# Tuning a nanobody against an Anaerococcus SH3 domain-containing protein

The target is an SH3 domain-containing protein from Anaerococcus, possibly a single domain of it: MTYNPQHIEIKENKKSKYIDEEVQINGLYETIEDAKMYSKADDSTAFDSLDKGSVVTILEEAEKGFVRVDYNGNQAYVKVSLLKGI

The starting binder is a nanobody of 126 residues: QVQLVESGGGLVQPGGSLRLSCAASGSISRYTLNGWYRQAPGKQRELVAHILTDGRTQYADSVKGRFTISRDNAKNTVYLQMNSLKPEDTAVYYCNEEDLYLSGGQYFLGSGGGSWGQGTQVTVSS

The predicted pose of the binder on its target:
Amino acid sequence: MTYNPQHIEIKENKKSKYIDEEVQINGLYETIEDAKMYSKADDSTAFDSLDKGSVVTILEEAEKGFVRVDYNGNQAYVKVSLLKGI
Amino acid sequence: QVQLVESGGGLVQPGGSLRLSCAASGSISRYTLNGWYRQAPGKQRELVAHILTDGRTQYADSVKGRFTISRDNAKNTVYLQMNSLKPEDTAVYYCNEEDLYLSGGQYFLGSGGGSWGQGTQVTVSS
């Protein structure tokens, strides 16, 4: 996190052109349907799946509508369109 | 740092009930995501249920309608009420707490990381 000149700790999200909403880094999200887990931000790299309603934390925004998430200590890429902030 | 202690496990017959408790002590966060997970012999640890500070809950499909997660904020204790127990529910049950903060109406992961209890054995057997 880059220093914010205000004393208040604020998490700022950067806008993504691949989603309707700002991605909130370190924010909690929930899958809105079953969602594939990918090892890279690439459709060919699916290796597992998250059930609908799985809670993840977005760690970073990636290309092609992917975000890198943490799910119970495991990192993977997930389509951001399948996530809602909670 | 928060410390979590599970209790309430034991041996029970199929169709029986148990209530697990997860007591938190130490530096208690105002906002948390609390969960129960279980691990059966030879299997990976799996989510059973989550509860957020705002009361929102989620359950694994295999336990919906039978298990209820709840929280008593005055006691800093999370419960898992387990009804209609089946042999397939046999596992070590672990509680987990993720510390959060709330900003702009959304929960965020705090800096402290998650905490896990040591586990309590649940055995469902004739």
């Amino acid at each position: 996190m880059t220093y914010n000149p205000q004393h208040i700790e604020i998490k700022e999200n950067k806008k993504s052109k691949y989603i309707d909403e700002e991605v909130q880094i370190n924010g909690l999200y929930e899958t809105i349907e079953d969602a594939k887990m990918y090892s890279k931000a690439d459709d060919s790299t699916a290796f597992d799946s998250l059930d609908k309603g799985s809670v993840v934390t977005i760690l970073e925004e990636a290309e092609k509508g992917f975000v890198r998430v943490d799910y119970n200590g495991n990192q993977a890429y997930v389509k951001v369109s399948l996530l809602k902030g909670i | 740092q928060v410390q979590l202690v599970e209790s309430g496990g034991g041996l029970v017959q199929p169709g029986g009930s148990l209530r697990l408790s997860c007591a938190a002590s130490g530096s208690i966060s105002r906002y948390t995501l609390n969960g129960w997970y279980r691990q059966a012999p030879g299997k990976q640890r799996e989510l059973v249920a989550h509860i957020l500070t705002d009361g929102r809950t989620q359950y694994a499909d295999s336990v919906k309608g039978r298990f209820t997660i709840s929280r008593d904020n005055a006691k800093n204790t999370v419960y898992l009420q387990m009804n209609s127990l089946k042999p397939e529910d046999t596992a070590v049950y672990y509680c987990n707490e993720e510390d959060l903060y709330l900003s702009g109406g959304q929960y965020f992961l705090g800096s402290g990381g998650g905490s896990w209890g040591q586990g309590t054995q649940v055995t469902v057997s004739s």

The site consists mostly of target strands. The binder's CDR3 loop lies along one of them, with binder Tyr107 forming backbone-to-backbone hydrogen bonds to target Leu28 and Ile86, and binder Leu109 doing likewise to target Asn26. Binder Leu100, Gln106 and Phe108 pack nearby. Farther out, CDR2 residue Arg56 rests on target Ile86, and framework Tyr37 meets target Asn72.

Residues are numbered sequentially along each chain, not by an antibody scheme. However plausible, all structures and binding effects here are computed, not measured.

## CDR3 and its CDR2 neighbors

Round 1. Could Leu52Trp/Gln106Met/Phe108Thr boost the binder's affinity for the target?

Prediction: No, it likely reduces binding. In the starting design, binder Gln106 hydrogen-bonds to the backbone of target Leu28, binder Phe108 covers target Gln24 and Gly27, and binder Leu52 only grazes the target. Methionine cannot replace glutamine's amide, but the variant has no reliable pose and no mutation can be blamed alone. The starting design remains the current lead.

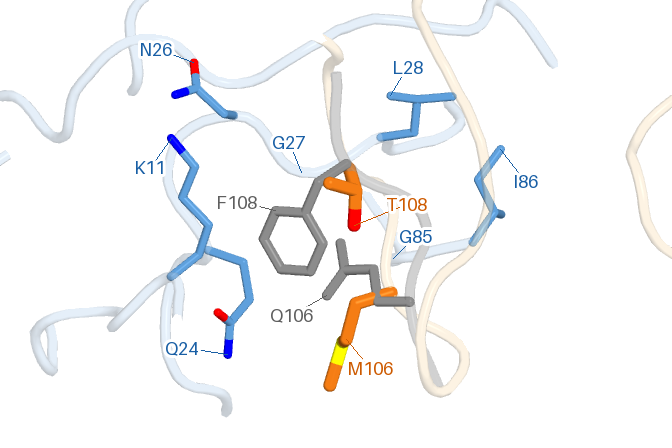
Gln106Met and Phe108Thr overlaid on the earlier pose near target Gln24, Gly27 and Leu28, with old side chains gray, new ones orange and target residues blue. Here and below, any dashes link polar atoms that lie close in one sampled model; the text follows the consensus of the predictions, so the two can differ.

Round 2. Which direction does binding move with Tyr107His/Phe108Ser/Leu109Asn?

Prediction: Sharply downward. Binder Tyr107 normally packs against target Leu28 and Ile86, and binder Leu109 against target Thr57. The mutations make the whole stretch more polar, and it no longer docks convincingly. Perhaps its backbone pairing needs nonpolar packing around it.

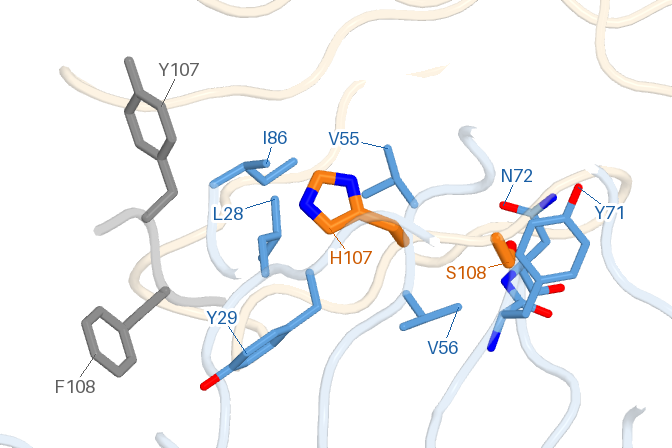
Tyr107His and Phe108Ser overlaid on the earlier pose, with target Leu28, Val55 and Ile86.

Round 3. Is Arg56Tyr/Tyr101Leu/Phe108Ile likely to make the binder stickier?

Prediction: No, likely less sticky. Binder Arg56 and Phe108 both touch the target in the current lead, while Tyr101 has no lasting contact. Branched isoleucine may fit poorly where a flat ring lies over target Gly27, but the new pose is uncertain and the effects cannot be separated.

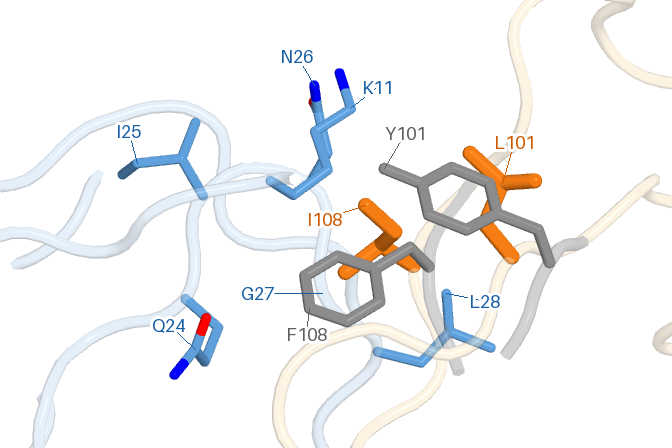
Phe108Ile and Tyr101Leu overlaid on the earlier pose, with target Gln24, Asn26 and Gly27.

Round 4. Would Gln58Lys count as an affinity-maturing mutation?

Prediction: Yes, it is expected to mature affinity. In the binder's CDR2, Gln58 merely brushes target Gly53, Ser54 and Val55, whereas lysine settles against Gly53 and Ser54. Its longer, flexible chain probably reaches that surface more easily. Lys58 is carried forward in the current lead.

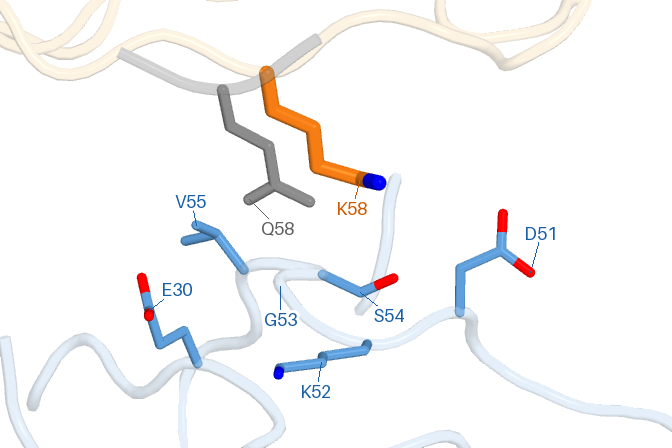
Gln58Lys beside target Gly53, Ser54 and Val55.

## CDR3 along the target strand

Round 5. Does Gln106Tyr/Tyr107Lys/Phe108Leu sacrifice binding strength?

Prediction: Yes, much of the modelled strength goes. The original binder residues together cover target Gln24, Asn26 through Tyr29, and Ile86, and their replacements find no dependable placement. Losing an amide while bringing a charge beside nonpolar target residues could be costly on both counts.

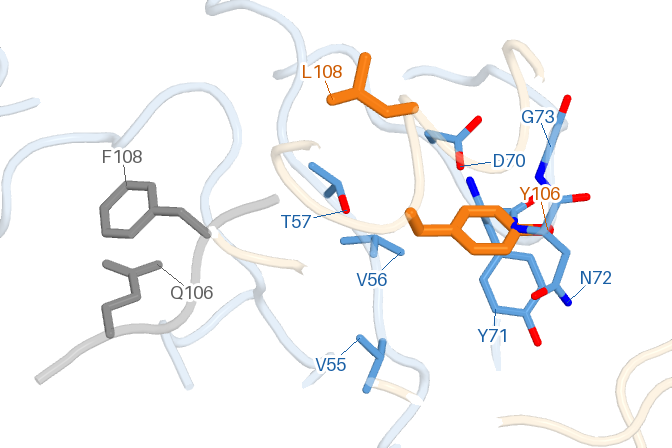
Gln106Tyr and Phe108Leu overlaid on the earlier pose, with target Val55, Thr57 and Tyr71.

Round 6. What is the effect of Leu100Val on binding?

Prediction: Negative. Binder Leu100 sits against target Leu28, which valine hardly reaches. Both side chains are hydrophobic, so the likely problem is that valine is too short in this pose.

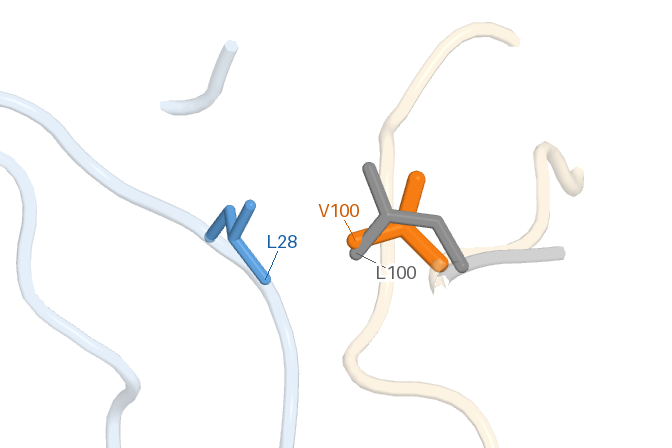
Leu100Val beside target Leu28, with the old binder overlaid on the new pose.

Round 7. Could Leu109Pro raise the binder's affinity?

Prediction: No, it likely lowers it. Proline keeps leucine's packing against target Leu28 and Thr57, but the backbone hydrogen bond with target Asn26 disappears. Proline has no backbone NH to donate, which probably explains the loss.

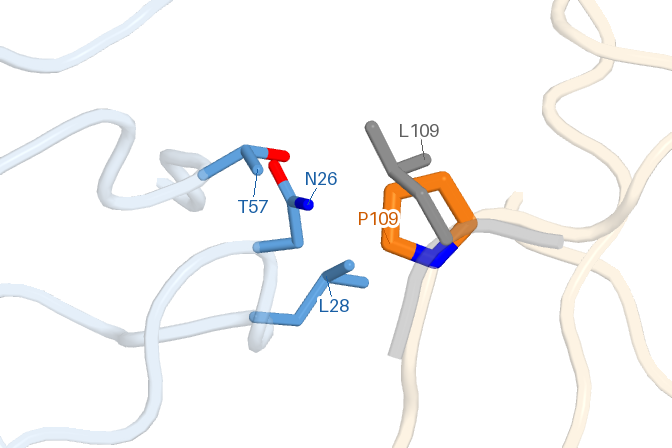
Leu109Pro with target Asn26, Leu28 and Thr57.

Round 8. Which way does binding move with Tyr107Lys alone?

Prediction: Steeply downward. The binder's tyrosine lies against target Leu28 and Ile86 while pairing with their backbones, and with lysine no trustworthy pose emerges. Lysine offers the same backbone groups, so the damage presumably comes from trading a broad ring for a thin, charged chain.

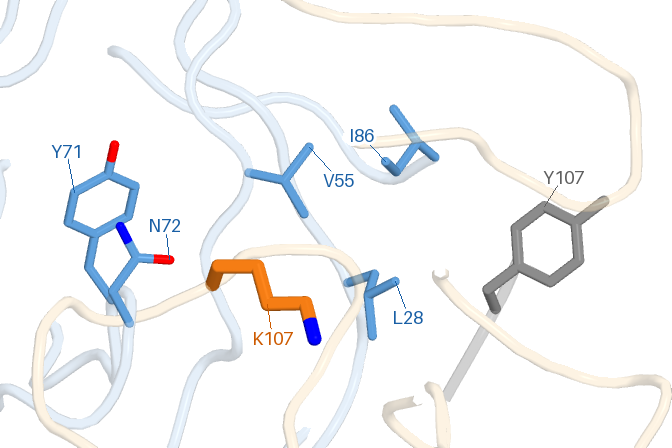
Tyr107Lys overlaid on the earlier pose, with target Leu28, Val55 and Ile86.

Round 9. Is Gln106Trp likely to make the binder stickier toward the target?

Prediction: No, likely far less sticky. Binder Gln106 fits against target Gln24 and Tyr29 and hydrogen-bonds to the target's Leu28 backbone. Tryptophan may be too bulky and rigid to reproduce that arrangement, though its own contacts cannot be established.

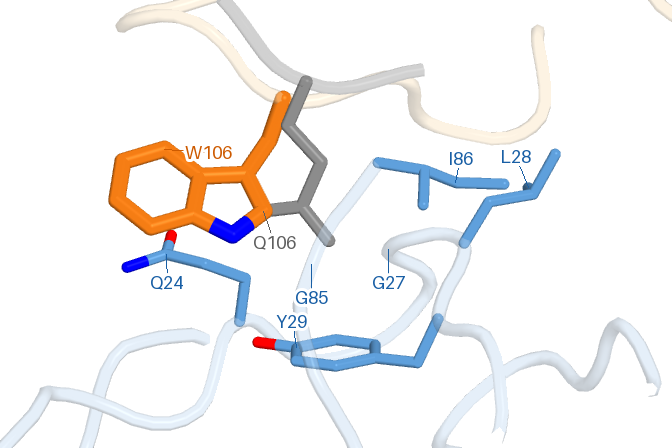
Gln106Trp with target Gln24, Leu28 and Tyr29.

Round 10. Would Tyr107His on its own mature affinity?

Prediction: No, it severely erodes computed affinity. Histidine keeps a ring at this binder position, yet the well-defined fit against target Leu28 and Ile86 gives way to an uncertain pose. Aromaticity alone seems insufficient when the ring is smaller and more polar.

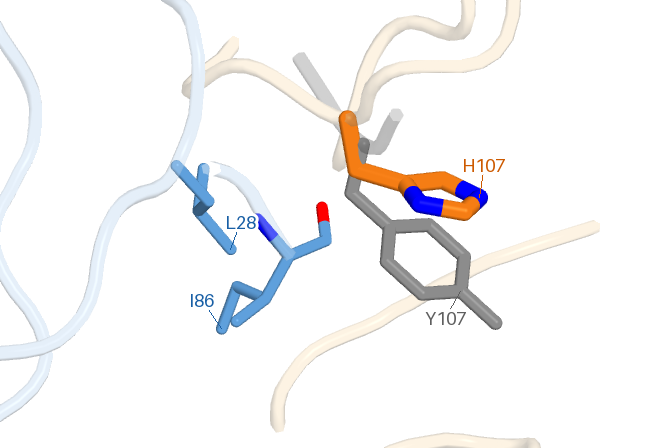
Tyr107His overlaid on the earlier pose, with target Leu28 and Ile86.

Round 11. Does Leu100Phe/Tyr107Ala/Phe108Ile give up binding strength?

Prediction: Yes, a large loss is expected. These binder positions normally contact target Leu28, Ile86 and the surface around Gly27, and the variant cannot be placed reliably. Removing the tyrosine ring is a plausible cause given rounds 8 and 10, although the other mutations may contribute.

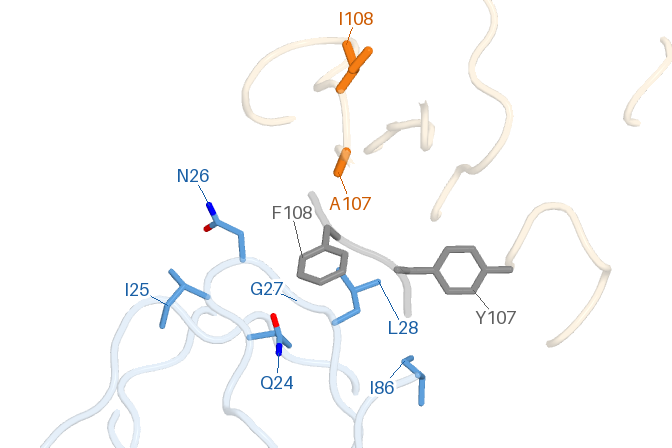
Tyr107Ala and Phe108Ile overlaid on the earlier pose, with target Gly27, Leu28 and Ile86.

Round 12. What is the effect of Gln106His/Tyr107Ile/Phe108Glu on binding?

Prediction: Strongly negative. The binder gives up the amide that bonds to target Leu28 and the rings that cover target Ile86 and Gly27, leaving no clear binding mode. Keeping position 107 hydrophobic is apparently not enough in this combination.

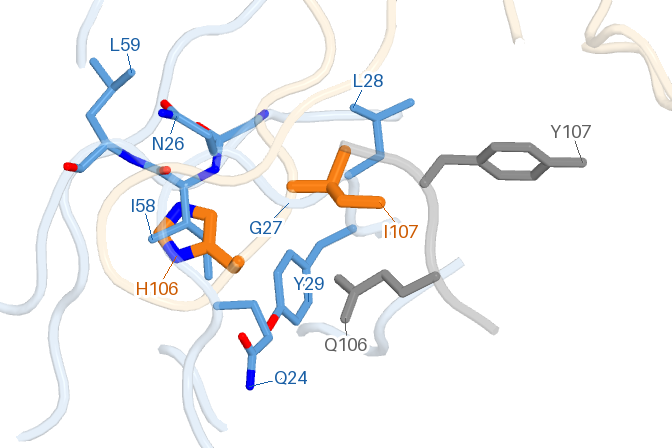
Tyr107Ile and Gln106His overlaid on the earlier pose, with target Gln24, Leu28 and Tyr29.

## The base of CDR3, CDR1 and CDR2

Round 13. Could Glu98Ile boost affinity for the target?

Prediction: Yes, it likely boosts binding. Neither residue at this CDR3 position touches the target steadily here, so direct contacts do not explain the gain. Elsewhere, binder Lys58 acquires a hydrogen bond to the backbone of target Lys52. Removing a charge may help the binder settle, and Ile98 joins the current lead.

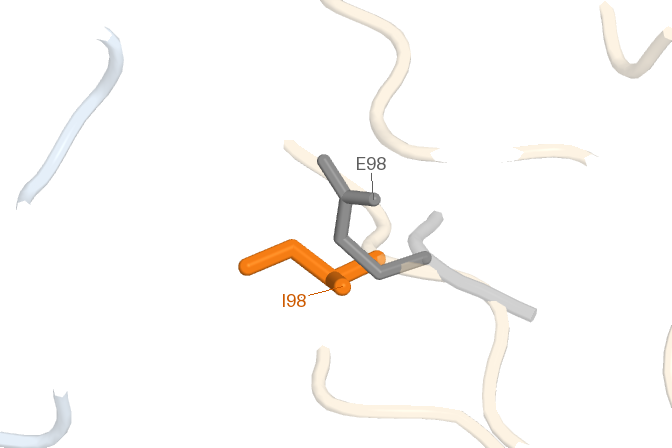
Glu98Ile, with no target residue near enough to be drawn.

Round 14. Where does binding go with His50Tyr/Leu100Val/Gly114Thr?

Prediction: Upward. In the binder's CDR2, His50 packs against target Val55. Tyrosine keeps that contact, extends to target Ile86 and hydrogen-bonds to target Glu30, a mixed surface suited to a ring with a polar tip. Binder Val100 now reaches target Leu28, unlike in round 6, while position 114 still has no stable contact.

Binder Leu33 also switches from target Val55 to Ile86. In the framework, Tyr37 lets go of target Asn72, the Arg45 backbone bonds to target Tyr71, and Glu46 approaches the like-charged target Asp51. Tyr50 is a tempting explanation, but nothing isolates it. All three mutations enter the current lead.

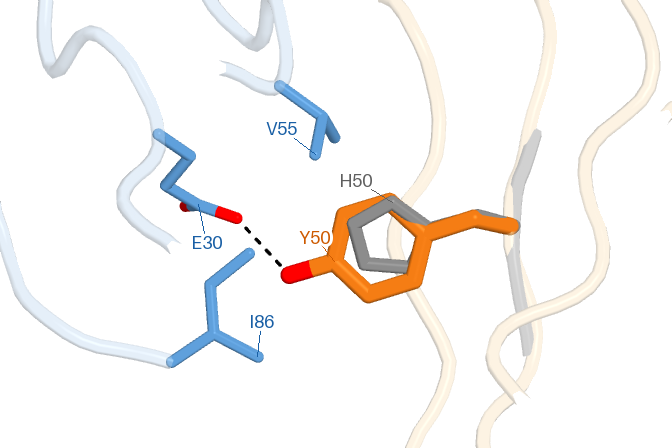
His50Tyr with target Glu30, Val55 and Ile86, the old binder overlaid on the new pose.

Round 15. Is Leu33Glu likely to give a stickier binder?

Prediction: No, likely a much less sticky one. Leu33 in CDR1 leans on target Ile86, and glutamate makes no lasting contact. The pose shifts, binder Tyr50 loses target Glu30 and Ile86, and binder Arg45 loses target Tyr71. A carboxylate is probably too costly to bury against this nonpolar patch.

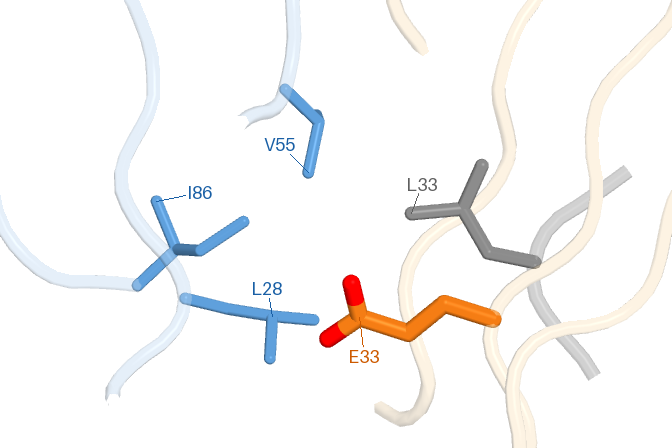
Leu33Glu with target Leu28, Val55 and Ile86.

Round 16. Would Arg56Leu be considered affinity-maturing?

Prediction: No, it erodes modelled affinity. Binder Arg56 now only skims target Ile86, and leucine has no consistent contact. So small a difference explains little, though arginine's charge or its suitability for an exposed position might matter.

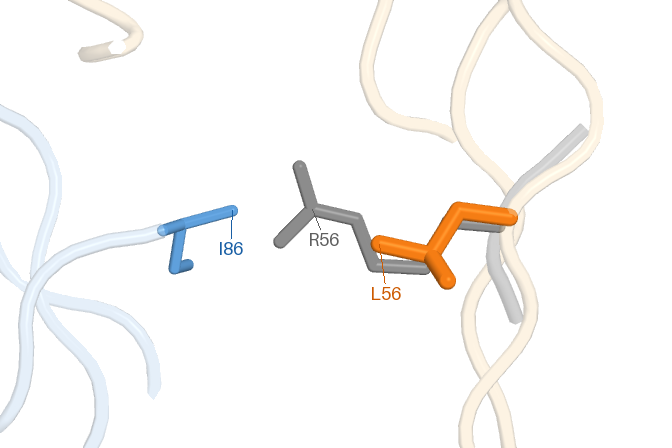
Arg56Leu near target Ile86.

## The middle of CDR3

Round 17. Does Gly105Leu/Tyr107Asn/Phe108Ser cost binding strength?

Prediction: Yes, the expected cost is heavy. Binder Gly105 lightly touches target Ile86, while the rings at 107 and 108 supply packing along the paired strand. The variant has no dependable pose. Small polar replacements probably strip away that packing, and leucine may also restrict the loop.

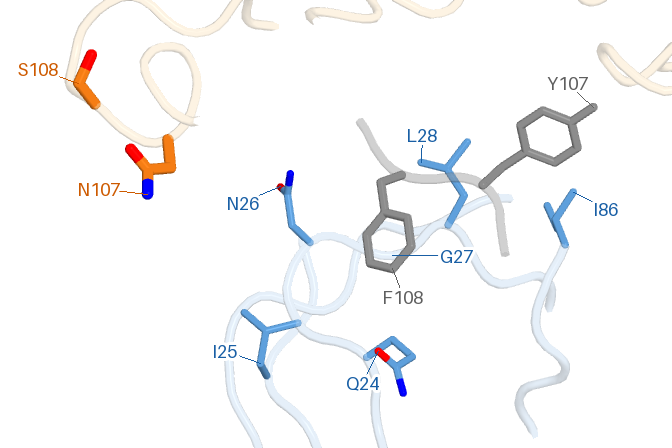
Tyr107Asn and Phe108Ser overlaid on the earlier pose, with target Gln24, Gly27 and Ile86.

Round 18. How does Phe108Met affect binding?

Prediction: Neutral. Methionine covers target Gln24, Asn26 and Gly27 just as the binder's phenylalanine does, suggesting that a large, flexible nonpolar chain can stand in for the ring. With no clear gain, the current lead keeps Phe108.

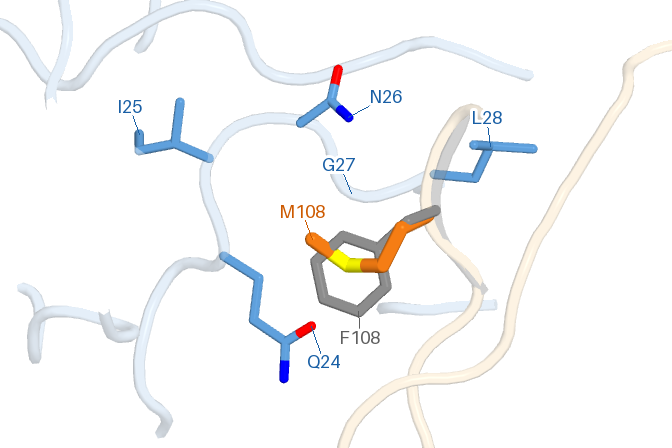
Phe108Met with target Gln24, Asn26 and Gly27.

## The whole interface

The best design comes from round 14 and carries His50Tyr/Gln58Lys/Glu98Ile/Leu100Val/Gly114Thr. It is predicted to bind far better than the starting nanobody, with moderate confidence in the modelled interface.

Its sequence is: QVQLVESGGGLVQPGGSLRLSCAASGSISRYTLNGWYRQAPGKQRELVAYILTDGRTKYADSVKGRFTISRDNAKNTVYLQMNSLKPEDTAVYYCNEIDVYLSGGQYFLGSGGTSWGQGTQVTVSS

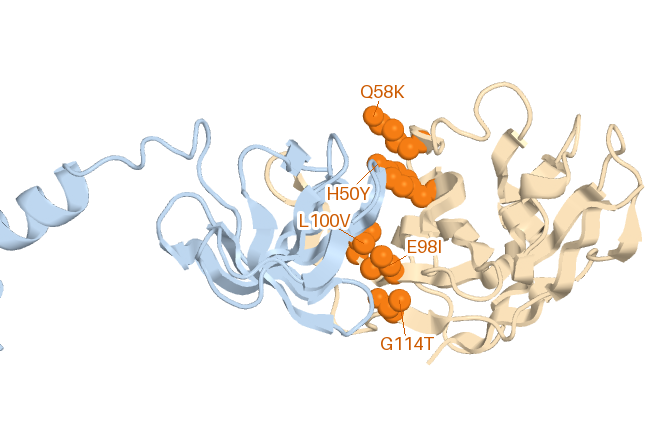
The final complex, with the target pale blue, the binder pale orange and side chains that differ from the start as orange spheres.

The predictions favor a binder whose CDR3 pairs its backbone with target Asn26, Leu28 and Ile86. That means keeping tyrosine at binder position 107, a hydrogen-bonding glutamine at 106 and a residue with a backbone NH, such as leucine, at 109. Position 108 accepts phenylalanine or methionine.

Around this core, they favor nonpolar side chains facing target Leu28 and Ile86. In the final model, binder Ile98 and Val100 cover the former and binder Leu33 the latter, although valine at 100 is unfavorable when introduced alone. Binder Tyr50 links the nonpolar patch to target Glu30, which also forms a salt bridge with binder Lys58, despite that lysine's closeness to target Lys84. Arginine is preferred over leucine at binder position 56.

The changes to avoid in the binder, by these predictions, are a negative charge at 33, tryptophan at 106, proline at 109, and a charged or smaller side chain in place of Tyr107.